# Shaping a nanobody against an ABM domain protein

The target is an ABM domain-containing protein from Cytophagales, and the sequence here may be one domain of it. The site spans a helix, a neighboring loop and adjoining strands, offering both nonpolar side chains and hydrogen-bonding groups.

Target sequence: MYARIVQVPLQPGAAEKATTYFRDTVGPALKQQTGFLNSRFLVNTDTNRCLMVTLWESAETRTAAETSGFLQNVLQHMKPFFAGLPTVDYYDVAVQVA

Starting nanobody: EVQLVESGGGLVQPGGSLRLSCAASGFYFPHYNMSWVRQAPGKGLEWVATIDSLPLMFDYVDSVKGRFTISRDNAKKSLYLQMNSLRAEDTAVYYCAKVSSKTNRIFSRGQGTLVTVSS

In silico complex, binder last:
Amino acid sequence: MYARIVQVPLQPGAAEKATTYFRDTVGPALKQQTGFLNSRFLVNTDTNRCLMVTLWESAETRTAAETSGFLQNVLQHMKPFFAGLPTVDYYDVAVQVA
Amino acid sequence: EVQLVESGGGLVQPGGSLRLSCAASGFYFPHYNMSWVRQAPGKGLEWVATIDSLPLMFDYVDSVKGRFTISRDNAKKSLYLQMNSLRAEDTAVYYCAKVSSKTNRIFSRGQGTLVTVSS
Repeated sequence: MYARIVQVPLQPGAAEKATTYFRDTVGPALKQQTGFLNSRFLVNTDTNRCLMVTLWESAETRTAAETSGFLQNVLQHMKPFFAGLPTVDYYDVAVQVA
Repeated sequence: EVQLVESGGGLVQPGGSLRLSCAASGFYFPHYNMSWVRQAPGKGLEWVATIDSLPLMFDYVDSVKGRFTISRDNAKKSLYLQMNSLRAEDTAVYYCAKVSSKTNRIFSRGQGTLVTVSS
């Protein structure tokens, strides 16, 4: 299981709009991607930052979602909510506790 | 090992232009945000510009906005800085920097390339 995490600061007042956009537009589109497992959209209301977590079956399917332009296009449409540059980090999921 | 090699510096008159390049190796360049930082004679490091890994967004110190353009080519593992309308205060050693998450914290940098803006 392979994670991609995007961290970014949000514009003042944008957290609710970004949450709605992720739920209604990004979520359904993610479900159509080969190898997609699940996602979390996290918001820290004190710092006005968010994390977009996507989990993938393999490093190959995670990479394909990037190289196809799908993940980049998601962020392009979310750019109006951002107050600064995104940071993208990549992880192997070492442990999952359900 | 991480290697960053800057080039393209030189002597230029005020109002002139230079294009800096940075060749990256020893890490997967497409995954990292990248910055230019500079050090004027007798001064500390000043952050100049940052580009995200996609790229999608760009940020600049106020003193260079509208004059400098940061860009990257992920396939060539290269970072660029187009510097237009150069001023004497832009005189510095310019460094390509690999940055960590959240902030403009420098994780690694090259040896730098000297830009001198003088009549």

All structures and outcomes are computed, so each change in binding is a prediction rather than a measurement. Numbering runs sequentially along each chain, not by an antibody scheme. Every substitution is in the nanobody, and each variant is built on and compared with the best design so far.

## CDR2 and its neighbors at the helix and loop

The nanobody's Leu56, in CDR2, lies against the target's Leu75, Gln76, Lys79 and Phe82, with a backbone hydrogen bond to Lys79. What does Leu56Tyr do?

Result: The variant is predicted to bind worse, and Leu56 stays. No reliable pose emerges, but the phenol ring may be too large for this spot.

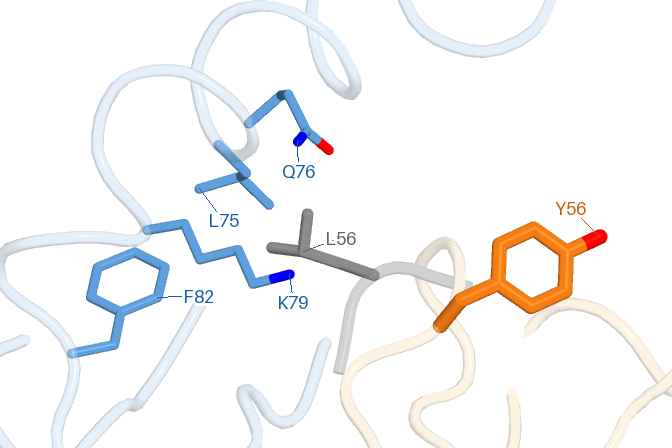
Leu56Tyr on the earlier pose, with the old side chain gray, the new one orange, and target residues Leu75, Gln76, Lys79 and Phe82 blue. The close-ups each come from a single predicted structure, whose polar contacts are dashed; only those that persist from model to model count as bonds in the text.

Asn33 in CDR1 hydrogen-bonds to the backbone of the target's Pro86, while Asp52 in CDR2 rests against that proline. How do Asn33Leu and Asp52Met fare together?

Result: The modelled interface deteriorates, leaving the pose uncertain, and neither is kept. Leucine's side chain cannot form the hydrogen bond, though either substitution could be responsible.

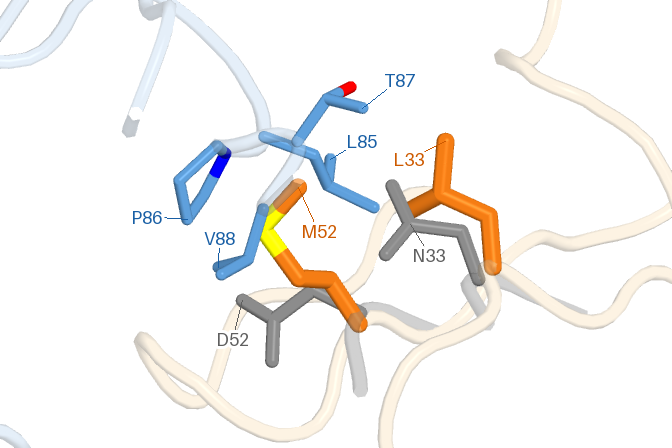
Asn33Leu and Asp52Met on the earlier pose, near target residues Leu85 through Val88.

His31 in CDR1 meets the target's Tyr90, and Met57 in CDR2 covers the target's Phe82, Gly84, Leu85 and Pro86. What about His31Ile with Met57Tyr?

Result: Predicted affinity is lower, so the pair is dropped. The new contacts are unclear. Tyrosine may follow the loop less easily than flexible methionine, or isoleucine may be a poorer partner for Tyr90.

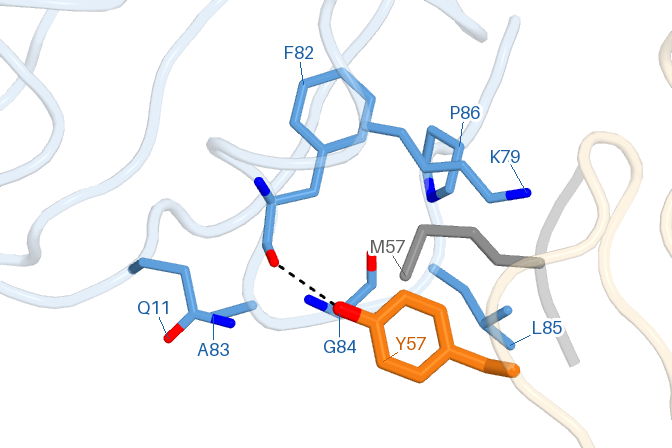
Met57Tyr beside the target's Lys79, Phe82, Leu85 and Pro86.

Back at Leu56, against the target's Leu75 and Phe82, what is the effect of Leu56His?

Result: It is predicted to destabilize the complex and is set aside. There is no dependable pose, but a polar ring plausibly suits these nonpolar neighbors less well than leucine.

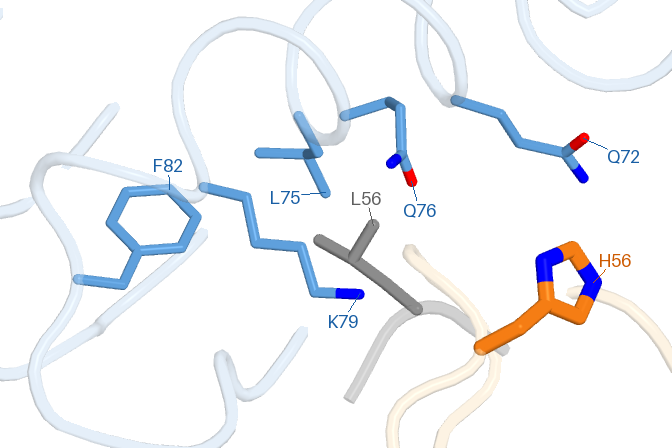
Leu56His near the target's Leu75, Gln76, Lys79 and Phe82.

Met57 lies along the target's loop, while Asn104 in CDR3 has no consistent partner. What happens with Met57Phe and Asn104Gly?

Result: This variant is predicted to bind worse and is not kept. Its placement is uncertain. A ring at position 57 may again fit poorly, though glycine could also loosen CDR3.

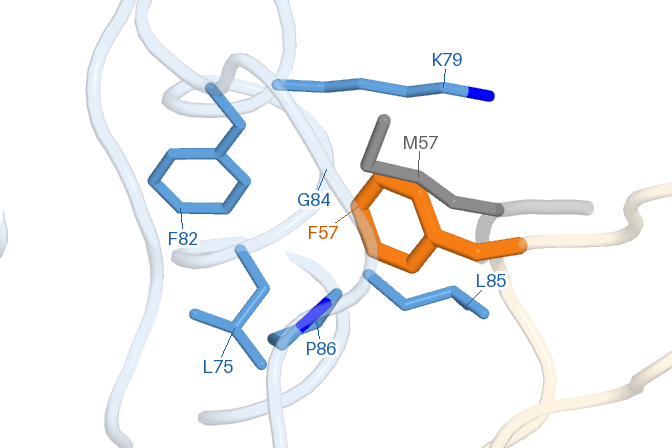
Met57Phe among the target's Phe82, Gly84, Leu85 and Pro86.

Leu54 in CDR2 touches Gln72 and Leu75 on the target's helix, next to the loop that Met57 covers. How does Leu54Gln with Met57Ile compare?

Result: Predicted affinity is lower, and the starting design remains the best so far. With no trustworthy pose, the effects of added polarity at 54 and branching at 57 are hard to separate.

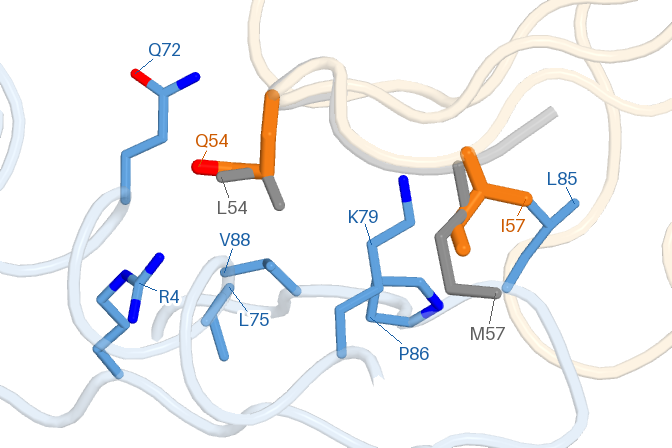
Leu54Gln and Met57Ile with the target's Arg4, Leu75, Leu85 and Pro86.

What if Leu54Gln, at that same helix contact, is paired with Lys102His, at a CDR3 position with no lasting target contact?

Result: The modelled interface improves, and both substitutions carry forward. Gln54 still touches the target's Leu75 and hydrogen-bonds to its Arg4, while His102 only grazes its Gln7. Leu56 gains contact with the target's Pro86, and Ser101 loses contact with Thr87.

Glutamine's amide may suit this boundary between nonpolar and charged groups, although its effect is not isolated. The comparison also casts suspicion on Met57Ile in the previous variant.

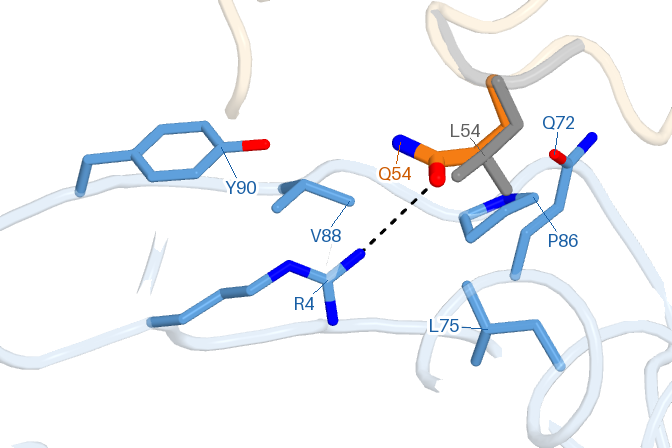
Leu54Gln near the target's Arg4, Gln72, Leu75 and Val88.

## Around the target's Leu85 and Pro86

The nanobody's His31 sits against the target's Tyr90, and Asp52 now touches both Leu85 and Pro86. What comes of His31Arg with Asp52Leu?

Result: The pair is predicted to bind far worse and is discarded. No clear pose shows why. Arginine adds length and charge, while leucine removes a carboxylate that may help shape CDR2.

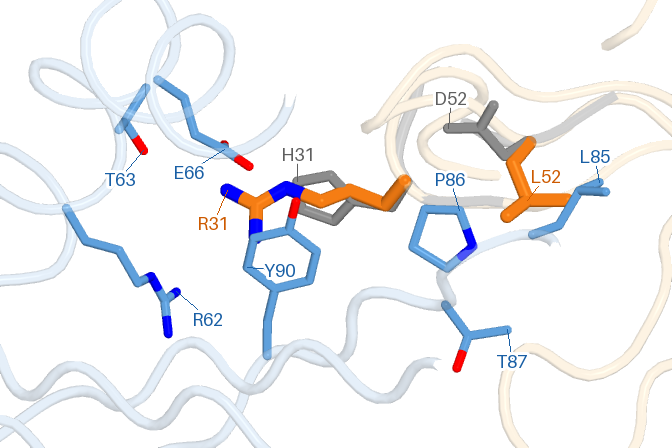
His31Arg and Asp52Leu on the earlier pose, with the target's Glu66, Leu85, Pro86 and Tyr90.

Thr50 in CDR2 nestles against the target's Leu85. How does Thr50Trp fare?

Result: Predicted affinity is much lower, so Thr50 stays. The pose is unresolved, but the large indole probably crowds a space suited to a small residue.

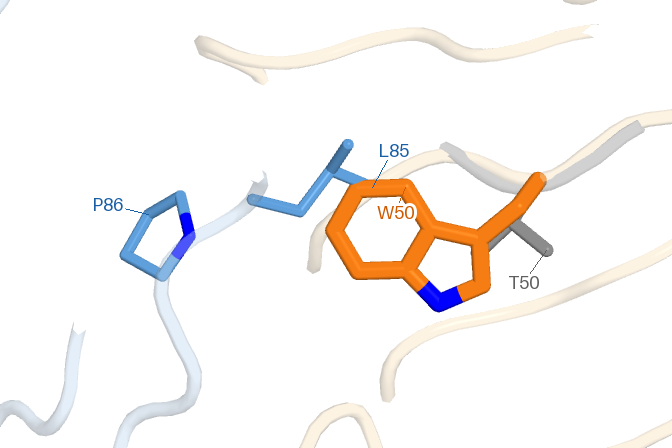
Thr50Trp on the earlier pose, beside the target's Leu85 and Pro86.

Next to Thr50, the nanobody's Ile51 only brushes that same Leu85. What do Thr50Ile and Ile51Glu do together?

Result: The modelled interface deteriorates sharply, with no settled pose, and neither is retained. Position 50 loses its hydroxyl and grows, while a charge at 51 may disturb the nanobody's own packing.

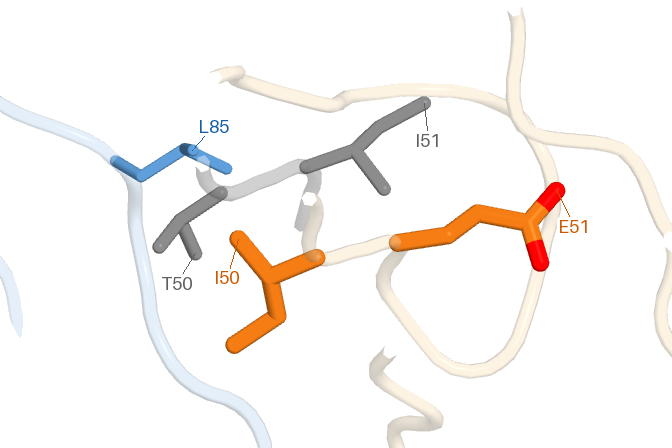
Thr50Ile and Ile51Glu near the target's Leu85.

With His31 facing the target's Tyr90 and Asp52 facing its Leu85 and Pro86, what follows from His31Phe plus Asp52Trp?

Result: They are predicted to destabilize the complex greatly and are dropped. Tryptophan's bulk is a plausible cause, but the geometry is uncertain and phenylalanine may contribute.

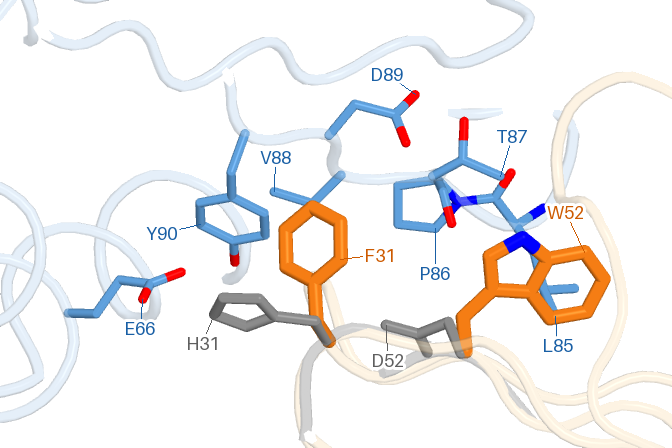
His31Phe and Asp52Trp on the earlier pose, along target residues Leu85 through Tyr90.

## The helix face and the adjoining strand

Leu56 now contacts the target's Leu75, Gln76, Lys79, Phe82 and Pro86, with its backbone hydrogen bond to Lys79. What does Leu56Ile change?

Result: Predicted affinity is higher, and Ile56 joins the best design so far. Its partners and hydrogen bond are unchanged, so the contacts do not explain the gain. Branching nearer the backbone may refine the fit while preserving the aliphatic character that tyrosine and histidine lack.

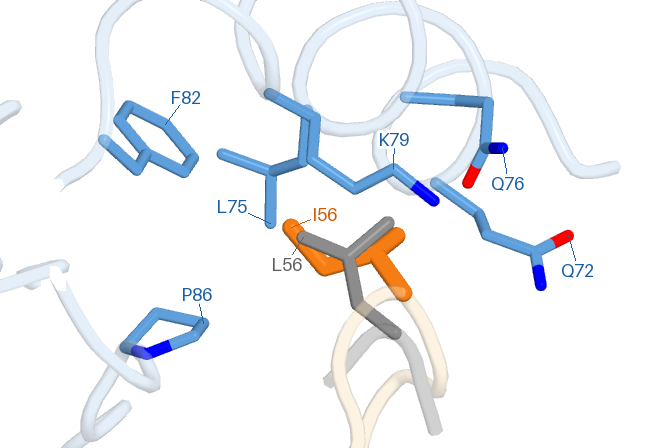
Leu56Ile among the target's Leu75, Gln76, Lys79, Phe82 and Pro86.

Asn33 still hydrogen-bonds to the backbone of the target's Pro86. What happens with Asn33Tyr alone?

Result: The variant is predicted to bind much worse, and Asn33 stays. No reliable pose is available, but tyrosine is probably too long to reproduce the short amide's bond. Losing that bond would also fit the earlier Asn33Leu pair.

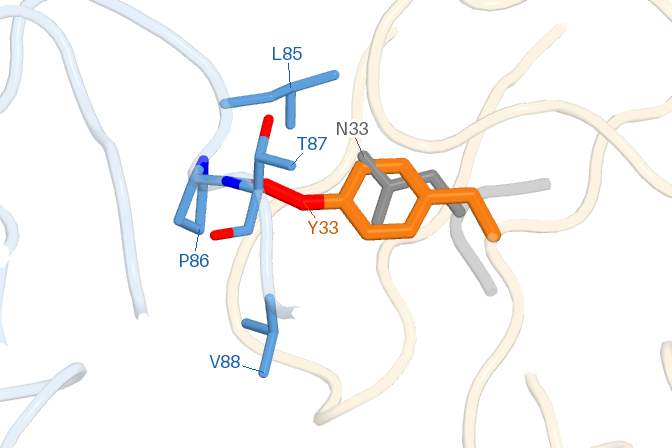
Asn33Tyr beside target residues Leu85 through Val88.

In the best design so far, Ser101 in CDR3 touches the target's Thr87 again and hydrogen-bonds to its Asp89. Tyr28 in CDR1 has no regular contact. How do Tyr28Thr and Ser101Asn fare?

Result: The pair is predicted to stabilize the complex, and both are kept. Asn101 preserves serine's contacts and adds a hydrogen bond to the backbone of the target's Val88, while Thr28 remains without a partner. The amide's extra reach is a likely explanation, though an indirect effect of Thr28 cannot be excluded.

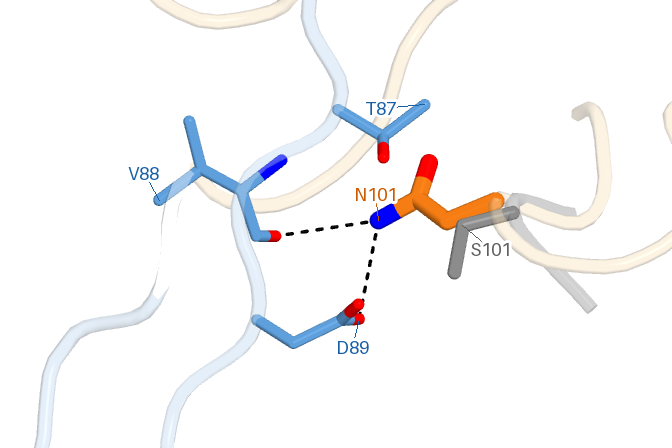
Ser101Asn with the target's Thr87, Val88 and Asp89.

Ile51 skims the target's Leu85, while Ile56 rests on its Leu75, Gln76, Phe82 and Pro86 and keeps the backbone bond to Lys79. What about Ile51Tyr with Ile56Thr?

Result: Predicted affinity is far lower, and both isoleucines stay. The new arrangement is uncertain. Threonine offers the helix less nonpolar surface, and tyrosine may distort the base of CDR2.

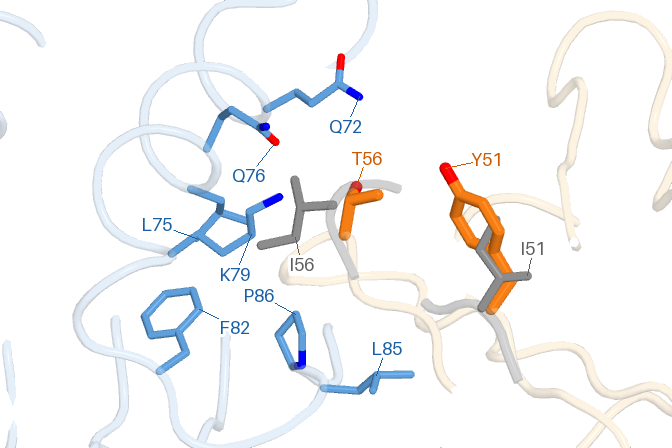
Ile51Tyr and Ile56Thr on the earlier pose, with the target's Leu75, Lys79, Phe82 and Leu85.

## The rim of the interface

His31 leans on the target's Tyr90, and Phe58 in CDR2 makes only glancing contact with its Leu85. What is the effect of His31Ala with Phe58Val?

Result: The modelled interface deteriorates, so neither is adopted. Ala31 still meets Tyr90, and Val58 still grazes Leu85. A methyl group may cover tyrosine less well than histidine's ring, but the unchanged partners leave the cause open.

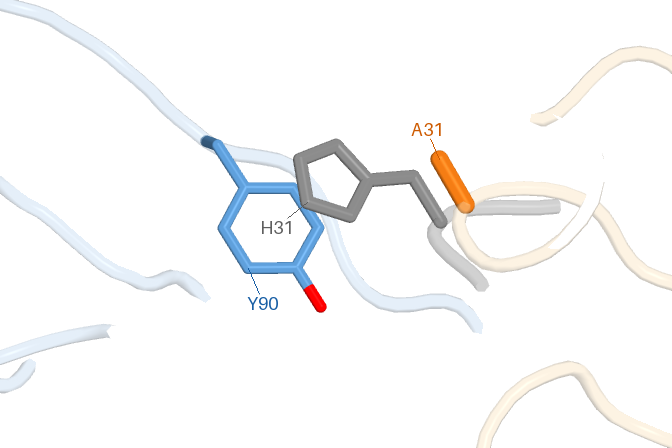
His31Ala beside the target's Tyr90.

How does Phe58Thr fare on its own, at that marginal contact with the target's Leu85?

Result: It is predicted to bind better and carries forward. Thr58 scarcely reaches Leu85, and Met57 loses contact with the target's Pro86, so the contacts offer no clear explanation. A small polar side chain may simply suit this peripheral position.

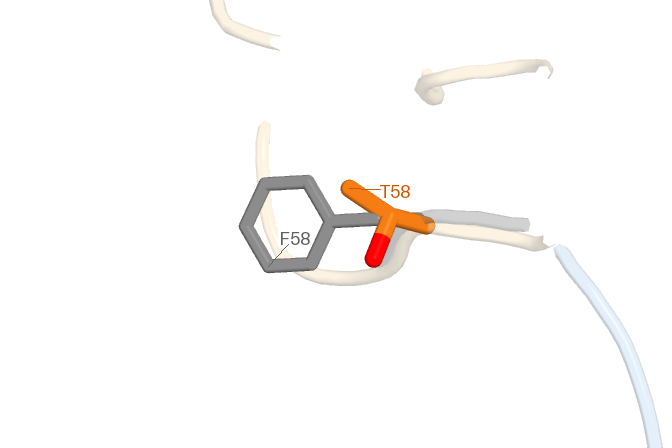
Phe58Thr, with no target residue close enough to be drawn.

Neither Pro30 in CDR1 nor Phe107 in CDR3 touches the target consistently. What do Pro30Ser and Phe107Asp do?

Result: The modelled interface improves, and both are kept. Ser30 lightly brushes the target's Tyr90, while Asp107 has no stable partner. Elsewhere, Asn101 now also rests against the target's Asp89, and Asn104 hydrogen-bonds to its Thr87. Either substitution may help the nanobody's loops settle along the strand.

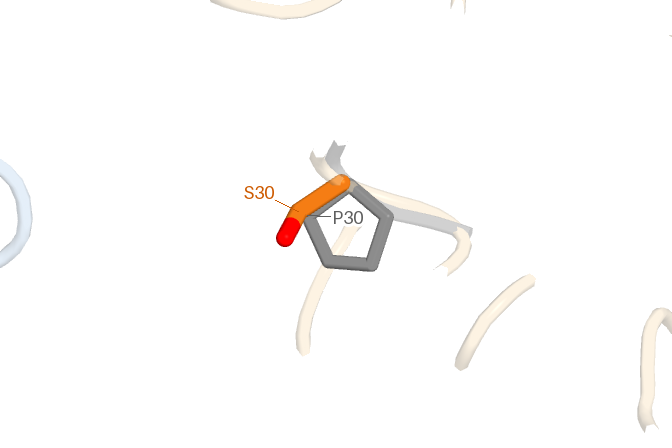
Pro30Ser, with no target residue near enough to appear.

## The whole interface

This last variant is the best overall and is predicted to bind far better than the start. It carries Tyr28Thr, Pro30Ser, Leu54Gln, Leu56Ile, Phe58Thr, Ser101Asn, Lys102His and Phe107Asp, and its interface is modelled with confidence.

Final nanobody: EVQLVESGGGLVQPGGSLRLSCAASGFTFSHYNMSWVRQAPGKGLEWVATIDSQPIMTDYVDSVKGRFTISRDNAKKSLYLQMNSLRAEDTAVYYCAKVSNHTNRIDSRGQGTLVTVSS

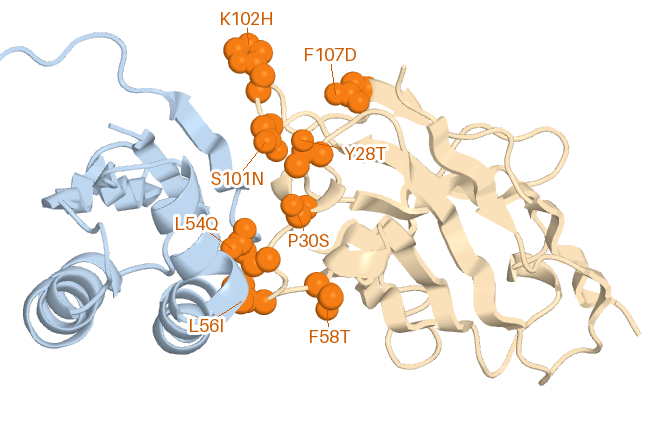
The final complex, with the target pale blue, the nanobody pale orange and side chains that differ from the start as orange spheres.

At the target's helix and loop, the predictions favor nonpolar side chains without rings. The nanobody's Ile56 covers Leu75, Phe82 and Pro86, while flexible Met57 lies along Lys79, Phe82, Gly84 and Leu85. Backbone hydrogen bonds link the nanobody's Pro55 and Ile56 to the target's Gln72 and Lys79, respectively. Compact Thr50 and Asp52 sit against the target's loop, and His31 meets its Tyr90.

Around that patch, the predictions favor amides that can form hydrogen bonds. The nanobody's Asn33 reaches the target's Pro86 backbone, Gln54 its Arg4, Asn101 its Val88 backbone and Asp89, and Asn104 its Thr87. At the rim, threonine is preferred to phenylalanine at nanobody position 58.

The clearest things to avoid, each predicted to weaken binding on its own, are tyrosine or histidine at 56, tryptophan at 50 and tyrosine at 33. Replacing His31, Ile51, Asp52 or Met57 also looks unfavorable, though that evidence comes only from paired substitutions.